Student: The target is the biotin carboxyl carrier protein subunit of acetyl-CoA carboxylase from Cytophagales.

Target sequence: MFRASVNDQPPFEIDFTGDLPVLNGQPLTWDLARLNDRMFHILYQNRSYTAEILDLNPTEKTATIKINQAIHQIALKDRFDLLLEQMGMSTASLTKINDIKAPMPGLILSLSVQPGDTVHKGDTVLILEAMKMENVIKSPTDGTIKTVRISRGQTVEKNQVLVEFS

Starting minibinder: GEDEEEYDEEEYRALLALLAALIFGGDGRPSLRRFLRFVRHFRFDRRTARAVLRILRRALREARDPRERAQLARVIALQRRRLRRQ

Predicted structure:
């Protein structure tokens, strides 16, 4: 059994013990085609989706995935992660998130934080224009902003540090 | 104007959750190693230690890799010794 959260929303419980995946206790039928190492096509209830992996962290089981025009942050927990969490020992206690990095090259369109601000996980931090589309970058953690390394109108590269936490 | 959001944002999130489970769900060894590292380095109260033992014993019953089984058995023995001291 797995638990997956998307954009700090309530997690889904996922089980693969049967012939179909089970999501929150309900079987789900879909058609998934892997197009390449980073791209998937999904057919679900006669609707078509294209998903692109922008970043993948196998150790922490987190991913940044674009579906259609929106970028999503996903975190997965298996049974051992859930046990640690129940005991008050989350993987966050082992790994501190110290900064926010650009998920892709682009232009900073807006900045919603400044040094000294307190943010919560999921709060909007900035908007990045990439491929002529606005991408909302949200805080991956609760924290206080220490340093903002970018300005509106600045171009950034993939993995460039944008914002640092105290 | 009418608020025309992309229909079924929960559907998007459900599909992404399932995709992530397929991407990451095939190999539990890194999570087991992380869990065993915690168990070796942290001391638990009696209630938590008993819960940890139950889950370690379940993991041992499910494990098929002899090396993984040996690691689990050693950590189970360690937790049993610690529990006797509390």
């Amino acid at each position: 059994m797995f638990r997956a959260s998307v954009n700090d929303q309530p997690p889904f419980e996922i089980d693969f013990t049967g012939d179909l995946p089970v999501l929150n206790g309900q079987p789900l039928t879909w058609d998934l085609a892997r197009l390449n190492d980073r791209m998937f096509h999904i057919l679900y209830q006669n609707r078509s989706y294209t998903a692109e992996i922008l970043d993948l962290n196998p150790t922490e089981k987190t991913a940044t995935i674009k579906i259609n025009q929106a970028i999503h942050q996903i975190a997965l927990k298996d049974r051992f992660d859930l046990l640690l969490e129940q005991m008050g020992m989350s993987t966050a206690s082992l790994t501190k998130i110290n900064d926010i990095k650009a998920p892709m090259p682009g232009l900073i369109l807006s900045l919603s934080v400044q040094p000294g601000d307190t943010v919560h996980k999921g709060d909007t931090v900035l908007i990045l224009e990439a491929m002529k589309m606005e991408n909302v970058i949200k805080s991956p953690t609760d924290g206080t902003i220490k340093t903002v390394r970018i300005s509106r109108g600045q171009t950034v590269e993939k993995n460039q540090v944008l914002v640092e936490f105290s | 104007g009418e608020d025309e959001e992309e229909y079924d944002e929960e559907e998007y999130r459900a599909l992404l959750a399932l995709l992530a489970a397929l991407i990451f769900g095939g190999d539990g060894r890194p999570s087991l190693r992380r869990f065993l590292r915690f168990v070796r380095h942290f001391r638990f109260d009696r209630r938590t230690a008993r819960a940890v033992l139950r889950i370690l014993r379940r993991a041992l019953r499910e494990a098929r890799d002899p090396r993984e089984r040996a690691q689990l058995a050693r950590v189970i023995a360690l937790q049993r010794r610690r529990l006797r001291r509390q």

All structures and outcomes here are computed predictions, untested by experiment.

What does the binder mutation S31->K do in the first round?

Tutor: It is predicted to impair binding. In helix 2, S31 hydrogen-bonds to the target's K61 and D78 and touches its F80. With lysine, the binder cannot be placed reliably, perhaps because a long, positive side chain fits poorly beside K61. The starting design remains the parent, the best design so far.

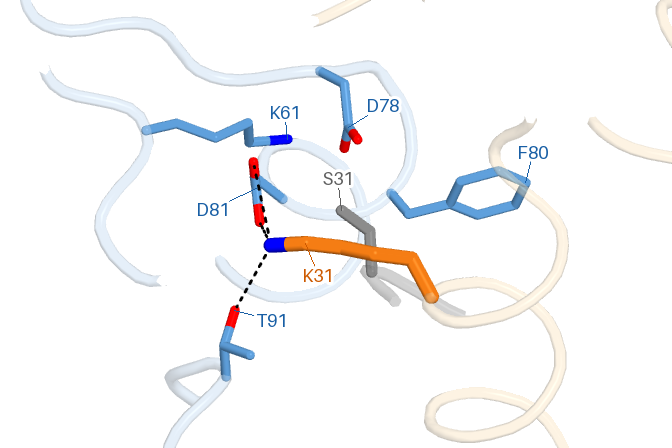
S31->K near target K61, D78 and F80, with the old side chain gray, the new one orange and target residues blue. Only one of the repeated predictions is pictured each time, with dashes for its possible hydrogen bonds; only those that persist from model to model count as bonds in the text.

Student: What about E11->W + S31->A?

Tutor: This pair is predicted to bind more weakly and is dropped. The binder's E11 forms a salt bridge with target R47 and a hydrogen bond with target Y49. Both mutations remove polar groups that had partners, but the resulting pose is uncertain and neither can be blamed alone.

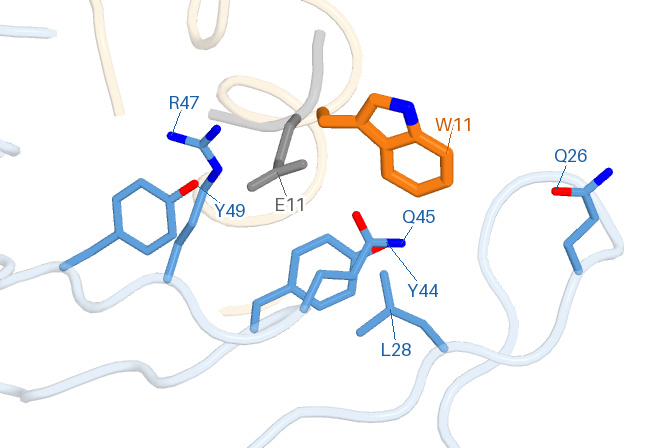
E11->W beside target Y44, R47 and Y49.

Student: And I55->L?

Tutor: Predicted binding is essentially unchanged, so the parent stays. Both isomers rest against target L83 from helix 3, offering a similar hydrophobic surface.

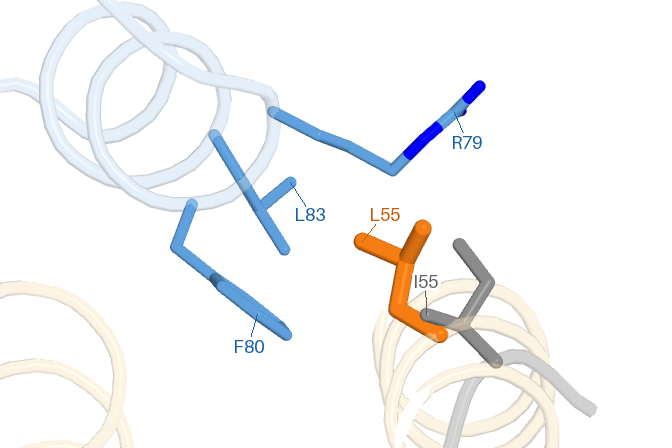
I55->L near target R79, F80 and L83, with the old binder overlaid on the new pose.

Student: How does R13->L + L19->V fare?

Tutor: Weaker binding is predicted, and neither is kept. In the parent's helix 1, R13 lies against target V6, Q9 and F12, while L19 meets target L32 and F40. Shorter side chains may not reach as well, but there is no dependable pose to check.

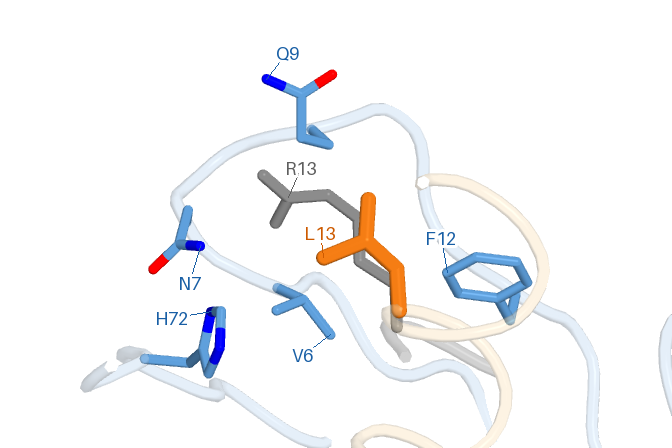
R13->L among target V6, Q9 and F12.

Student: What happens with A14->R + I55->L?

Tutor: The design is predicted to bind about as well as the parent, which stays. R14 retains alanine's contact with target F12 and adds target L23, while L55 reaches the target's Q86 and M87 as well as L83. The binder's L18 and L22 lose target F16, however, which may offset the gains.

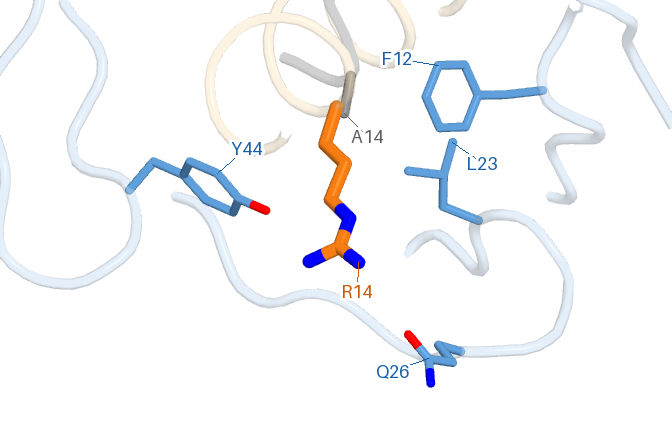
A14->R beside target F12 and L23.

Student: And L15->W + F35->V?

Tutor: Together they are predicted to improve binding, giving a new parent. W15 keeps leucine's contacts with target I42, Y44 and Y49, and its broad ring also reaches L28, W30 and I67 in that hydrophobic patch. The smaller V35 still meets target F80, L83 and L84, but gives up M87. This round cannot divide the credit between them.

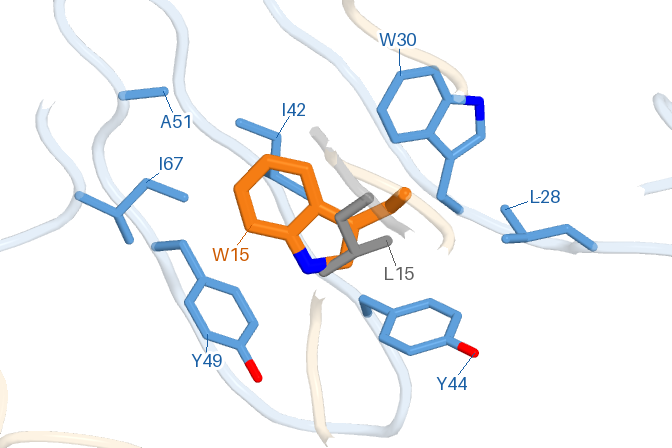
L15->W among target L28, W30, I42, Y44, Y49 and I67.

Student: What does I55->L do on this parent?

Tutor: Now it is predicted to bind far more tightly, and it is carried forward. Position 55 trades target L83 for M87 while keeping Q86, and the binder's L56 and F38 gain target M87 and L84, respectively. The same mutation made little difference earlier, so context matters. Possibly the smaller V35 leaves room for leucine to settle against this target helix.

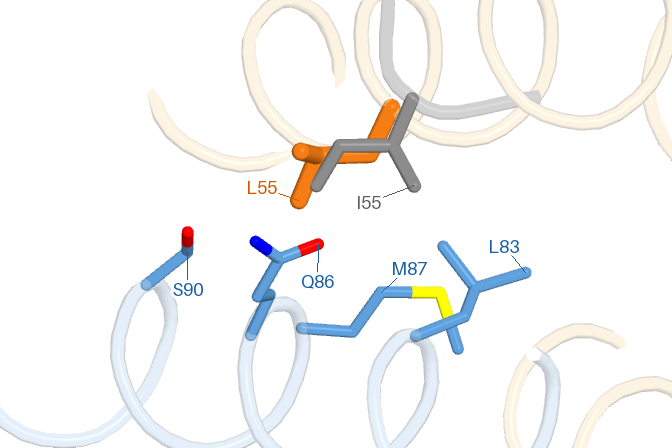
I55->L beside target L83, Q86 and M87.

Student: How about L16->M + E68->Y?

Tutor: The pair is predicted to impair binding severely and is discarded. The binder's L16 nestles among target V6, I65, I67, H72 and I74, and its E68, in helix 4, forms a salt bridge with target R79. Methionine changes the shape and tyrosine removes the charge. Either could matter, and no trustworthy arrangement of the complex emerges.

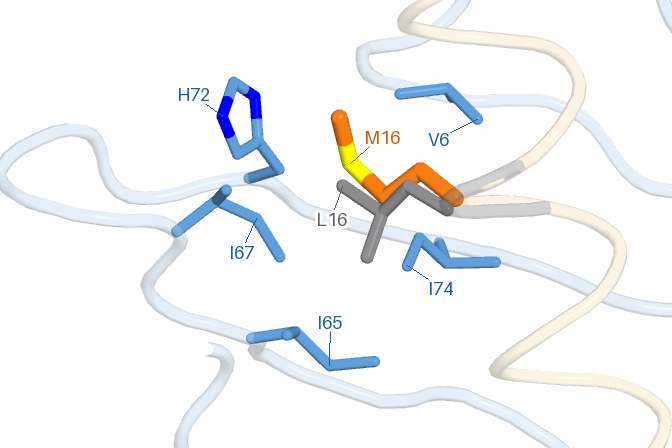
L16->M among target V6, I65, I67, H72 and I74.

Student: And A63->Y + L72->F?

Tutor: Much weaker binding is predicted, so the parent stands. The binder's A63 sits in a loop with no consistent target partner, and its L72 only grazes target F80. These sparse contacts don't explain the loss, and the mutant's placement is unresolved. The added rings might disturb the binder's own fold.

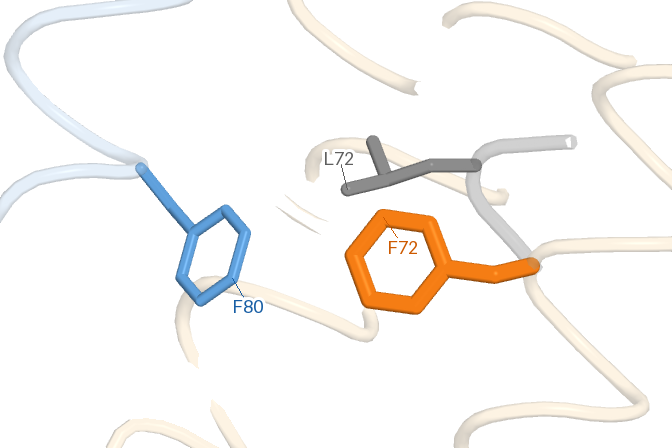
L72->F next to target F80.

Student: What comes of G28->T?

Tutor: It is predicted to improve binding and joins the parent. In helix 2, glycine hardly reaches target D78 and F80, whereas threonine rests against both, plausibly filling a small gap. The binder's F38 also picks up target M89.

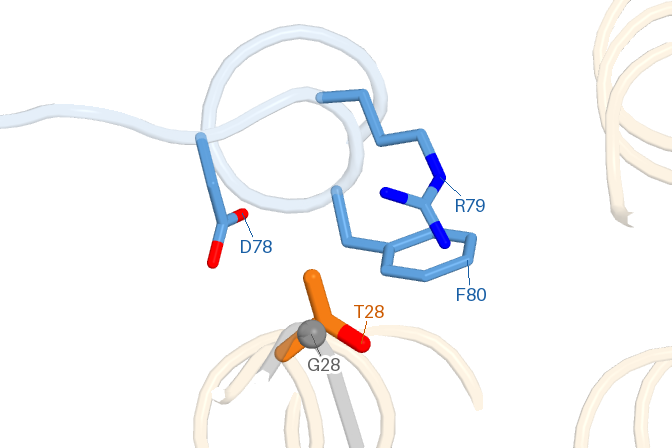
G28->T beside target D78, R79 and F80.

Student: And E10->R?

Tutor: Predicted binding holds level, and the mutation is not adopted. Neither side chain has a lasting contact with the target from this helix 1 position, which may be why reversing the charge matters so little.

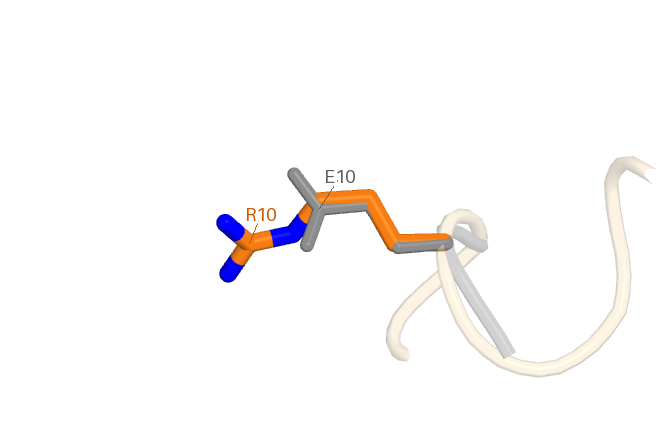
E10->R, with no target residue close enough to draw.

Student: What about F38->L?

Tutor: That is predicted to impair binding greatly, so F38 stays. Its ring spans target L84, M87 and M89, while leucine reaches only the methionines. The neighbouring binder residue V39 also loses M87. This patch seems to need the ring's breadth as well as its hydrophobicity.

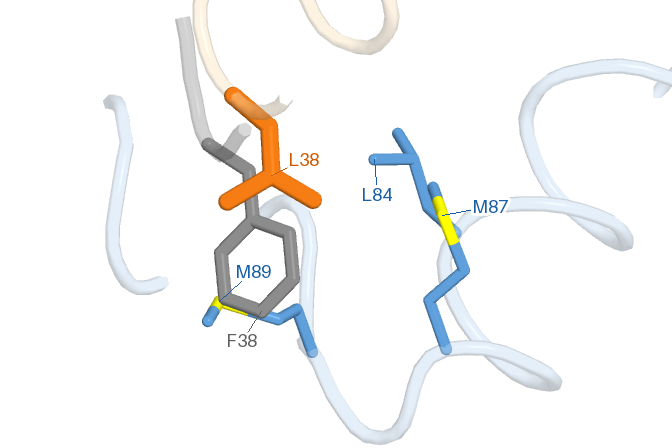
F38->L against target L84, M87 and M89.

Student: How does R34->P turn out?

Tutor: The mutant is predicted to bind far more weakly and is set aside. Although close to the target's positive K61, R34 forms a salt bridge with target D81 and touches L94 there. Proline loses those contacts and only brushes target L84. Lacking a backbone amide hydrogen, it may also distort helix 2. Even binder E11, over in helix 1, loses its bridge to target R47.

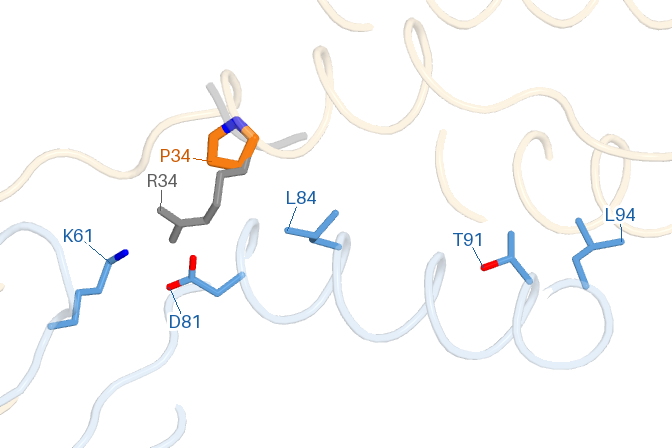
R34->P near target K61, D81, L84 and L94.

Student: And E68->R?

Tutor: A large loss of binding is predicted, so the parent keeps E68. Glutamate pairs with target R79 and lies against target F80, while arginine holds on to neither. Like charges probably repel here. Losing this bridge may also have hurt the earlier pair containing E68->Y.

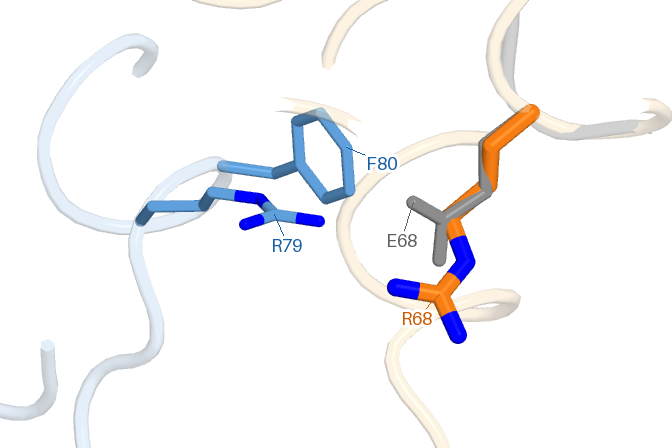
E68->R near target R79 and F80, with the old binder overlaid on the new pose.

Student: What does L22->A do?

Tutor: It leaves predicted binding about the same and is not kept. L22 contacts target F16 and W30, whereas alanine just skims target L32. The binder's L18 gains target I14 and L28, so neighbours may compensate.

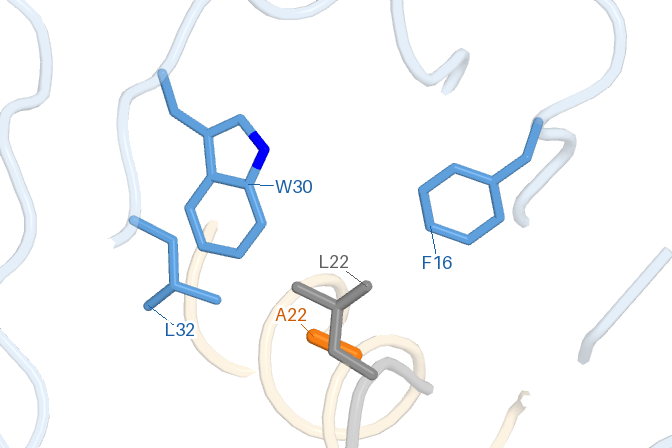
L22->A near target F16, W30 and L32.

Student: And L16->W?

Tutor: It is predicted to weaken binding sharply, and L16 stays. Tryptophan loses leucine's contacts with target I65, I67, H72 and I74, keeping only a faint touch on V6. The binder's E9 and E11 also lose their polar links to target N7 and R47. The pocket appears too small for the ring.

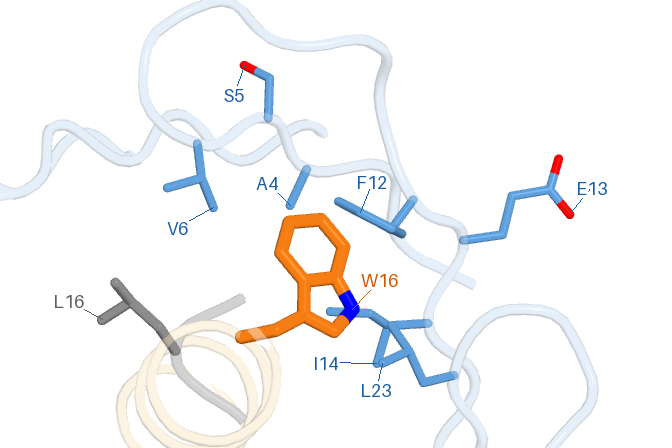
L16->W near target A4, V6, F12 and I14.

Student: What about T28->G + V35->F?

Tutor: Restoring these starting residues is predicted to impair binding heavily, so the parent is unchanged. T28 contacts target D78 and F80, and V35 now meets target F80, L83, L84 and M87. The mutant has no reliable docked position. An earlier parent had one and differs from it only by having V35, which points to phenylalanine. Since the starting design accommodates F35, any crowding presumably depends on W15 and L55 being present.

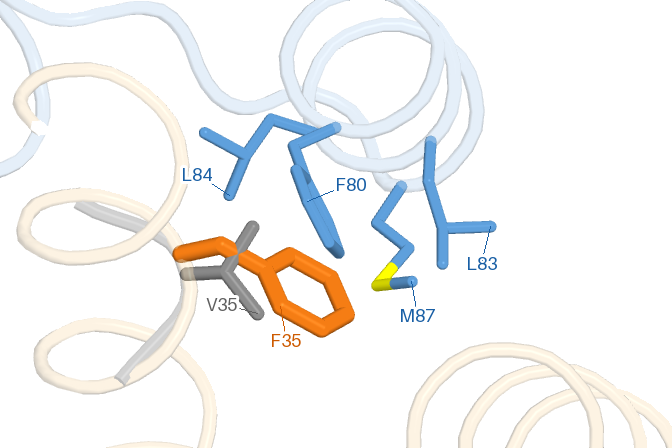
V35->F among target F80, L83, L84 and M87.

Student: And W15->I?

Tutor: Little change in binding is predicted, and the parent keeps W15. Isoleucine retains target I42, Y44 and Y49 but loses L28, W30, A51 and I67, while binder E11 gains a hydrogen bond to target Y49. Tryptophan's extra reach therefore seems dispensable here.

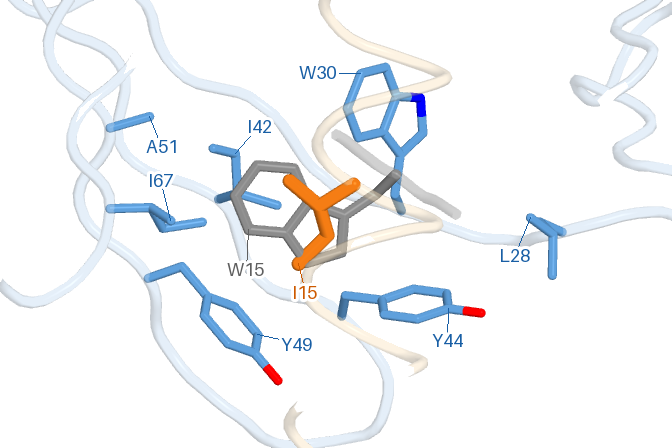
W15->I among target W30, I42, Y44 and Y49.

Student: Which design comes out best overall?

Tutor: The one carrying L15->W + G28->T + F35->V + I55->L. It is predicted to bind far more tightly than the start, with a confidently modelled interface.

Final sequence: GEDEEEYDEEEYRAWLALLAALIFGGDTRPSLRRVLRFVRHFRFDRRTARAVLRLLRRALREARDPRERAQLARVIALQRRRLRRQ

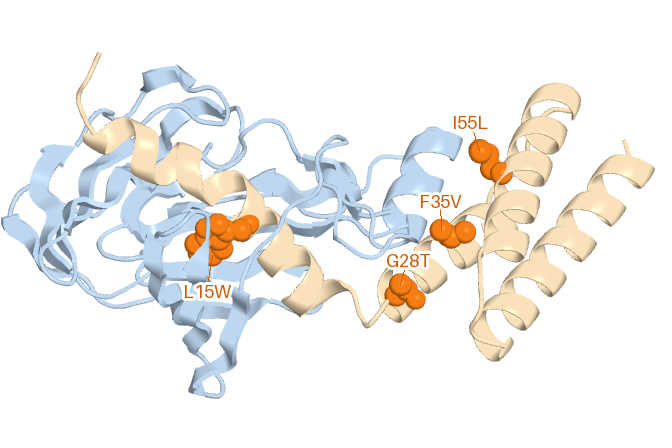
The whole final complex, with the target pale blue, the binder pale orange and side chains that differ from the start as orange spheres.

Student: So what does this target want from a binder?

Tutor: The predictions favor covering two largely hydrophobic surfaces. Against the target's strands, binder helix 1 does best with leucine at 16, where tryptophan fares badly. Position 15 accepts tryptophan or isoleucine against target I42, Y44 and Y49, and binder positions 10 and 22 tolerate the changes tried.

Around the target's stretch from D78 to M89, they favor a binder with threonine at 28, a small hydrogen-bonding serine at 31, a compact valine at 35 together with leucine at 55, and an aromatic ring at 38. They also favor complementary charges, with binder R34 facing target D81 and binder E68 facing target R79.

The predictions argue against lysine at binder position 31, arginine at 68, proline at 34, leucine at 38, and aromatic rings at 63 and 72 together. Added contacts alone do not ensure tighter predicted binding, and a mutation that is neutral on one parent can help on another.